# Editing a nanobody against the ribonuclease VapC

The target is VapC from Myxococcota, a ribonuclease from a family best known for its role in bacterial toxin-antitoxin systems. The site is a mostly helical patch of prolines, small residues and arginines.

Target sequence, possibly one domain of the protein: MADVVLDANVLVGYLDASDSQHARARALIERLEADGHESVLLDVLVAEAVSVLCRRARERKASPPDLAGVLSRVRRWHDEGEIEPALSDVPRFFGDILDVIESTSGALNFNDALIVILQRDAIIDDVASFDVAFDNVAGFRRIA

Starting nanobody (VHH): EVQLVESGGGLVQAGGSLRLSCVASGINIEYDANAWYRQPPGNERDWVATITERVTQYADSVKGRFTVSRDNAKNTLYLQMNSLEPEDTATYYCWDSEENIWGQGTLVTVSS

In silico complex, binder last:
Amino acid sequence: MADVVLDANVLVGYLDASDSQHARARALIERLEADGHESVLLDVLVAEAVSVLCRRARERKASPPDLAGVLSRVRRWHDEGEIEPALSDVPRFFGDILDVIESTSGALNFNDALIVILQRDAIIDDVASFDVAFDNVAGFRRIA
Amino acid sequence: EVQLVESGGGLVQAGGSLRLSCVASGINIEYDANAWYRQPPGNERDWVATITERVTQYADSVKGRFTVSRDNAKNTLYLQMNSLEPEDTATYYCWDSEENIWGQGTLVTVSS
Repeated sequence: MADVVLDANVLVGYLDASDSQHARARALIERLEADGHESVLLDVLVAEAVSVLCRRARERKASPPDLAGVLSRVRRWHDEGEIEPALSDVPRFFGDILDVIESTSGALNFNDALIVILQRDAIIDDVASFDVAFDNVAGFRRIA
Repeated sequence: EVQLVESGGGLVQAGGSLRLSCVASGINIEYDANAWYRQPPGNERDWVATITERVTQYADSVKGRFTVSRDNAKNTLYLQMNSLEPEDTATYYCWDSEENIWGQGTLVTVSS
């Protein structure tokens, strides 16, 4: 079965029970598992999701358990070897990443551009993401 | 069925102690973040204490008086409450991060 990379917005939705997309992210991941797909956690996308959640915790003046729960789950992913490296691919694709950002006028951010390139080169397969901006990239396969 | 069930609440005089328990079933809480919250009568639910594999954290109002702990073999979260004050009167709830679920609550009443 094809592996499916989880984009940062899906990870944020999954990890943050207060996110408007929480139920959607949870259902998406459960559907992927029921269909026999493996979810892929790329280090750069997990990092982006954690950074978003740190900012949200500050903005909400969130109680300590909210972030503690997120970090406990991410730590478990790390301890179980679930987080795959993608940061090591960045140097060789740096120019291509900037070209994708430019060609989309910034609609795709740095990590978005990276996953476009990784899929183009068949390094990854499908990508689960709530960001419709990917649909403007010819040939990109997005699951939502 | 995933469930958290609190117990150990009751009436206690100021200066006294109580130990609350929260038994989890249908999940294993060992690797989760767990927390105690309390809801004073007519007020919002307030955070009391958090426990993970690595840390414990406490609200300023309970530091030094309350201790959170877990017994992983019994899949049970505890709150030891000492030097109780009337302001500690509340319904106490346990919470699990992985399932984002709450128990039904256990009432603690501290009389002066």

Residues are numbered sequentially along each chain, not by an antibody scheme. Every edit is made to the nanobody, and each mutant is compared with the current lead, the best design so far. All structures and outcomes here are computed, and none comes from a measurement.

## 1. S97P and N100G

In CDR3, Ser97 rests against the target's Gly69, and Asn100 against its Ala17. What happens with S97P and N100G together?

Predicted binding is greatly reduced, and the mutant cannot be placed reliably on the target. Proline restricts a backbone and glycine loosens it, so either might disturb the loop.

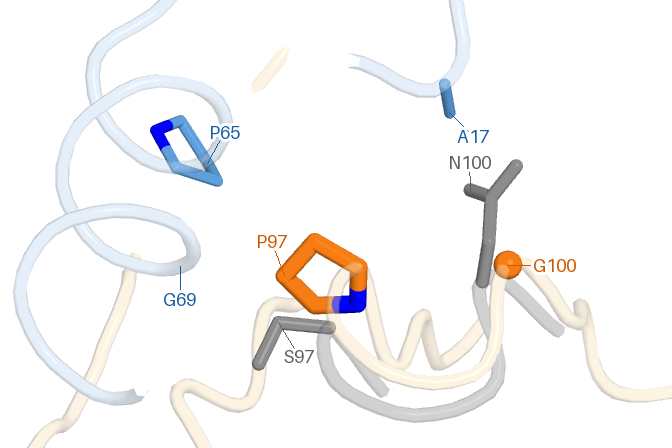
S97P and N100G overlaid on the earlier design's pose, with old side chains gray, new ones orange, and target Ala17, Pro65 and Gly69 blue. Throughout, dashed lines are the polar contacts of just the one model drawn; the text counts only contacts that most of the models share.

## 2. A35L

Ala35 in CDR1 sits against target Pro65. How does the larger side chain of A35L fare?

The modelled interaction gets much weaker. No convincing binding arrangement emerges, perhaps because leucine needs more room than the proline leaves.

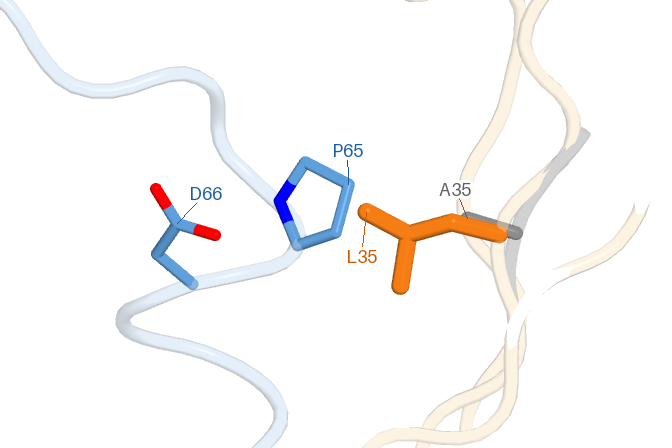
A35L overlaid on the earlier pose, with target Pro65 and Asp66.

## 3. E53T and E99A

Glu53 in CDR2 has no lasting target contact, while Glu99 in CDR3 forms a salt bridge with target Arg26. What do E53T and E99A do?

The mutant is a better predicted binder and becomes the current lead. Thr53 grazes target Arg75, and Ala99 has no stable partner. The salt bridge appears dispensable, but these contacts do not explain the gain, and neither edit can be credited alone.

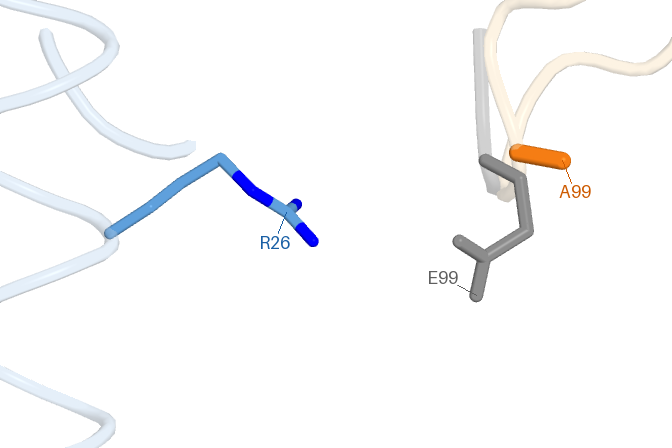
E99A with target Arg26.

## 4. D32N

Asp32 in CDR1 just brushes target Ser72. Does removing its charge with D32N matter?

Predicted binding is essentially unchanged, and the edit is not kept. Asn32 lightly touches target Ser72 and Arg76, and the charge seems to count for little.

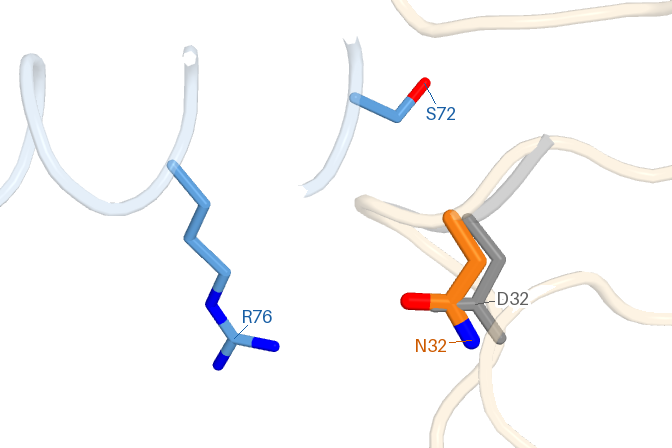
D32N with target Ser72 and Arg76.

## 5. R54Y

Arg54 in CDR2 lies against target Arg75, bringing two positive charges close. What follows from R54Y?

The predicted effect is strongly negative, and the mutant's placement is uncertain. Removing a like charge might have been expected to help, so the nanobody's arginine probably contributes something that tyrosine cannot, perhaps flexible packing.

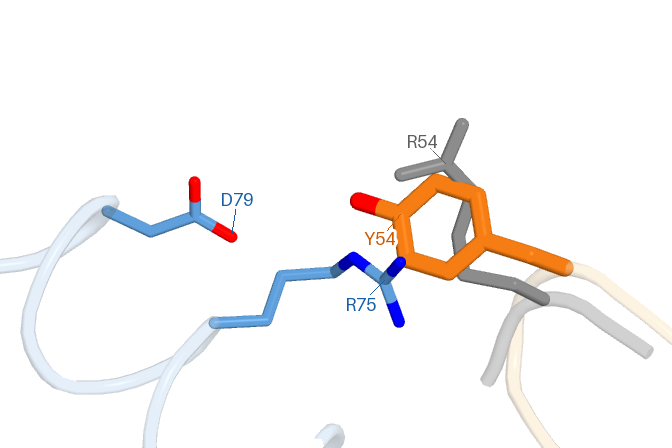
R54Y with target Arg75 and Asp79.

## 6. T50Y

Thr50 in CDR2 contacts target Pro65. What does an aromatic ring do here, in T50Y?

The modelled interaction gets much stronger, making this mutant the current lead. Tyr50 spreads across target Pro64, Pro65 and Ala68. Aromatic faces pair well with proline rings, and broader coverage of this nonpolar patch likely explains the gain.

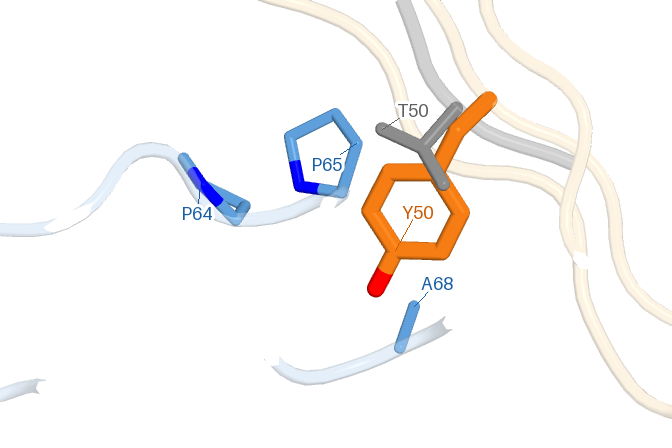
T50Y with target Pro64, Pro65 and Ala68.

## 7. Y50R and R54I

Tyr50 now covers the target's two prolines and Ala68, while Arg54 meets its Arg75. How do Y50R and R54I compare?

This mutant is a far poorer predicted binder, with no dependable complex to inspect. It puts a charge where the nonpolar patch would lie and also gives up Arg54, and either could be responsible.

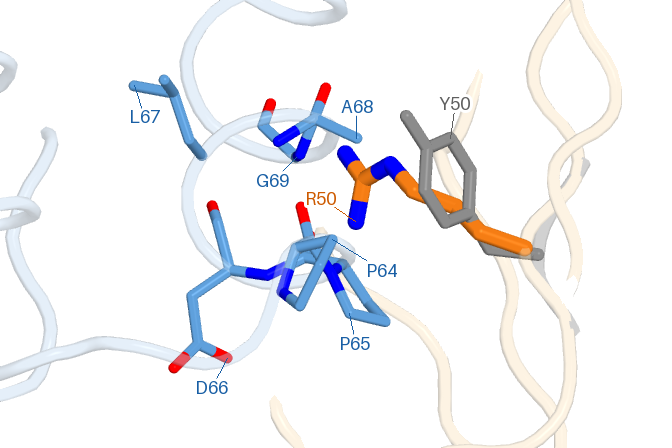
Y50R overlaid on the earlier pose, with target Pro64 through Gly69.

## 8. W95M

Trp95 in CDR3 also presses against target Pro65. What comes of W95M, which keeps the position hydrophobic?

The mutant underperforms in silico by a wide margin. Met95 scarcely reaches the proline, and nearby Ser97 loses contact with target Gly69. Tryptophan's broad, rigid ring may both cover the proline and support the loop.

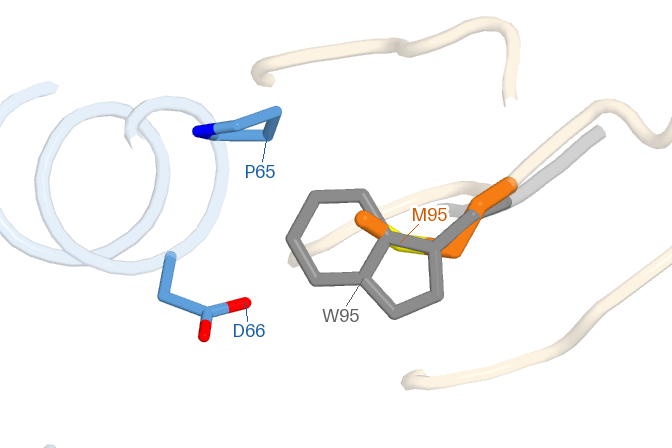
W95M with target Pro65 and Asp66.

## 9. Y31K

Tyr31 in CDR1 leans on target Arg76. What is the effect of Y31K?

Predicted binding stays about level, so the current lead keeps its tyrosine. Lys31 makes a backbone hydrogen bond with the same arginine, which may offset the lost ring contact.

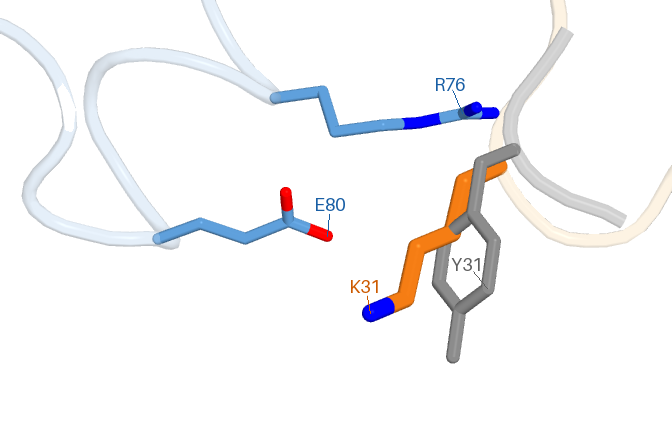
Y31K with target Arg76 and Glu80.

## 10. Y50I and R54E

Tyr50 spans the target's proline patch, and Arg54 adjoins target Arg75. What if Y50I supplies a branched hydrophobic group and R54E an opposite charge?

Predicted binding falls sharply, and no trustworthy pose results. Isoleucine may cover the prolines less well than a ring, and losing Arg54 has already proved costly on its own. Their shares cannot be separated.

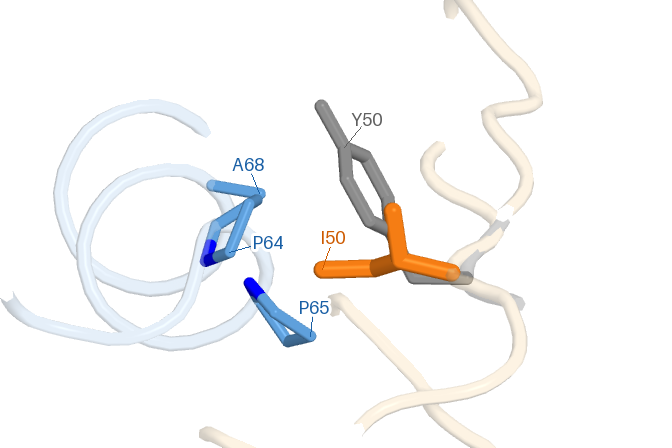
Y50I overlaid on the earlier pose, with target Pro64, Pro65 and Ala68.

## 11. T53D and R54K

Thr53 skims target Arg75, while Arg54 makes fuller contact with it. Where do T53D and R54K leave the design?

The modelled interaction gets weaker. Lys54 still lies against that arginine, but Asp53 has no persistent contact. Lysine may be a partial substitute for arginine, or an acid at position 53 may be unfavorable.

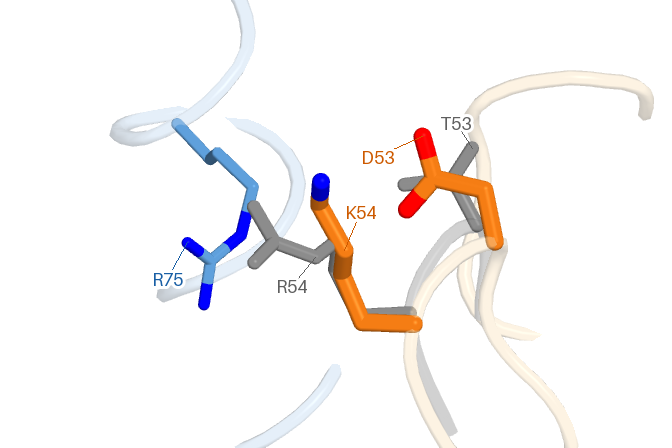
T53D and R54K with target Arg75.

## 12. Y31V and E98Y

Tyr31 contacts target Arg76, and Glu98 in CDR3 forms a salt bridge with target Arg73. How do Y31V and E98Y perform?

The result is a poorer predicted binder. Val31 and Tyr98 each rest against the original partner, but the salt bridge is gone. That loss is a plausible cause, though the smaller valine could contribute.

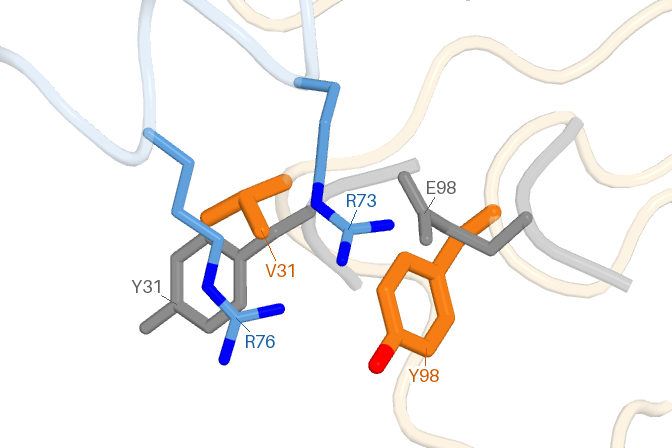
Y31V and E98Y with target Arg73 and Arg76.

## 13. D32S

Asp32 makes only glancing contact with target Ser72. Does the shorter side chain of D32S make a difference?

The predicted effect is negative. Ser32 keeps the same faint touch, so the contacts offer no explanation. Since asparagine is tolerated, side-chain shape may matter within the nanobody's own loop.

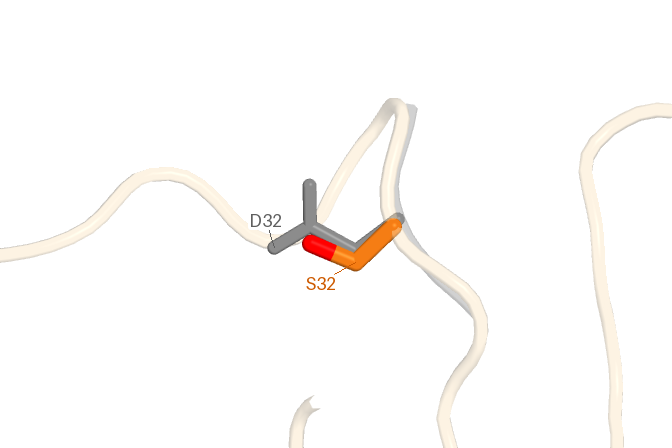
D32S, with no target residue near enough to draw.

## 14. A33Y and E98D

Ala33 in CDR1 fits against target Ala68, and Glu98 pairs with target Arg73. What do A33Y and E98D bring?

The modelled interaction is far weaker, and the binding geometry is unresolved. Tyrosine may crowd a close approach to the helix, while the shorter aspartate may struggle to reach the arginine.

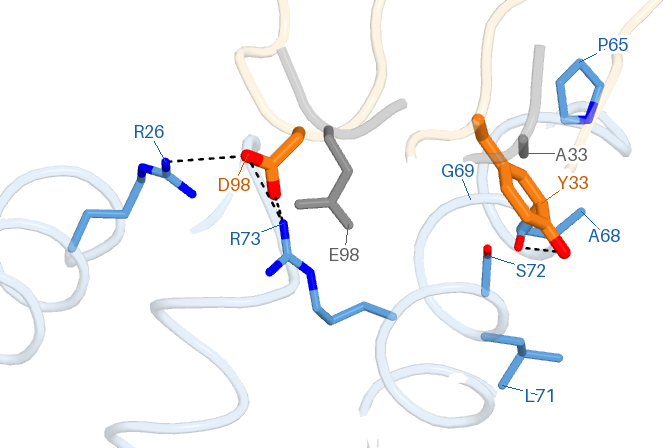
A33Y and E98D with nearby target residues, including Ala68, Ser72 and Arg73.

## 15. T53W and E98Q

Thr53 lightly touches target Arg75, and Glu98 holds its salt bridge to target Arg73. What happens with T53W and E98Q?

In silico, the mutant underperforms heavily. Trp53 settles against target Arg75 and Arg76, and the nanobody's Arg54 gains a salt bridge with target Asp79, but Gln98 has no steady partner. The new contacts may fail to repay the lost charge pair, or the bulky tryptophan may carry its own cost.

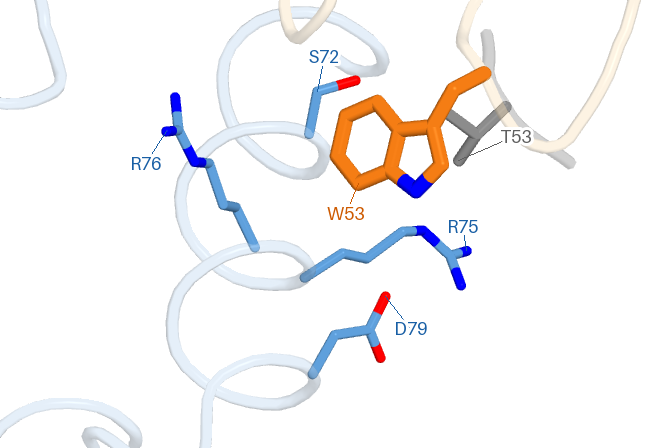
T53W with target Ser72, Arg75, Arg76 and Asp79.

## What this target wants from a binder

The best design is mutant 6, which carries T50Y, E53T and E99A. It is a far better predicted binder than the starting nanobody, and its interface is modelled with confidence.

Final sequence: EVQLVESGGGLVQAGGSLRLSCVASGINIEYDANAWYRQPPGNERDWVAYITTRVTQYADSVKGRFTVSRDNAKNTLYLQMNSLEPEDTATYYCWDSEANIWGQGTLVTVSS

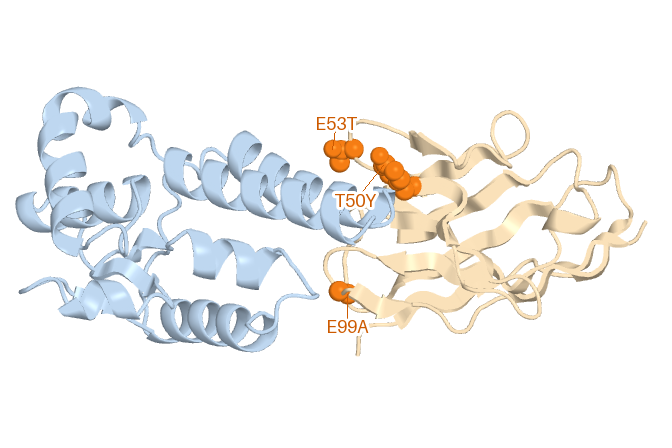
The final complex, with the target pale blue, the nanobody pale orange, and side chains that differ from the start as orange spheres.

The predictions favor aromatic side chains around target Pro64 and Pro65. The nanobody's Tyr50 and Trp95 have the clearest support, each from a single edit. Its framework residues Trp47 and Tyr37, neither of them varied, complete the cluster, and Tyr37 also hydrogen-bonds to target Ser63. Among these rings, a small residue is favored at nanobody position 35 and possibly at 33.

Toward the target's arginines, the predictions favor keeping the nanobody's Arg54, despite the neighboring like charge, and Glu98 opposite target Arg73, although that glutamate is only ever changed alongside another residue. Nanobody position 31 accepts tyrosine or lysine, position 32 accepts aspartate or asparagine, and position 99 needs no acid.

The modelled results argue against adding bulk at the close-fitting alanines, removing rings from the proline patch, shortening position 32 to serine, or combining proline at 97 with glycine at 100.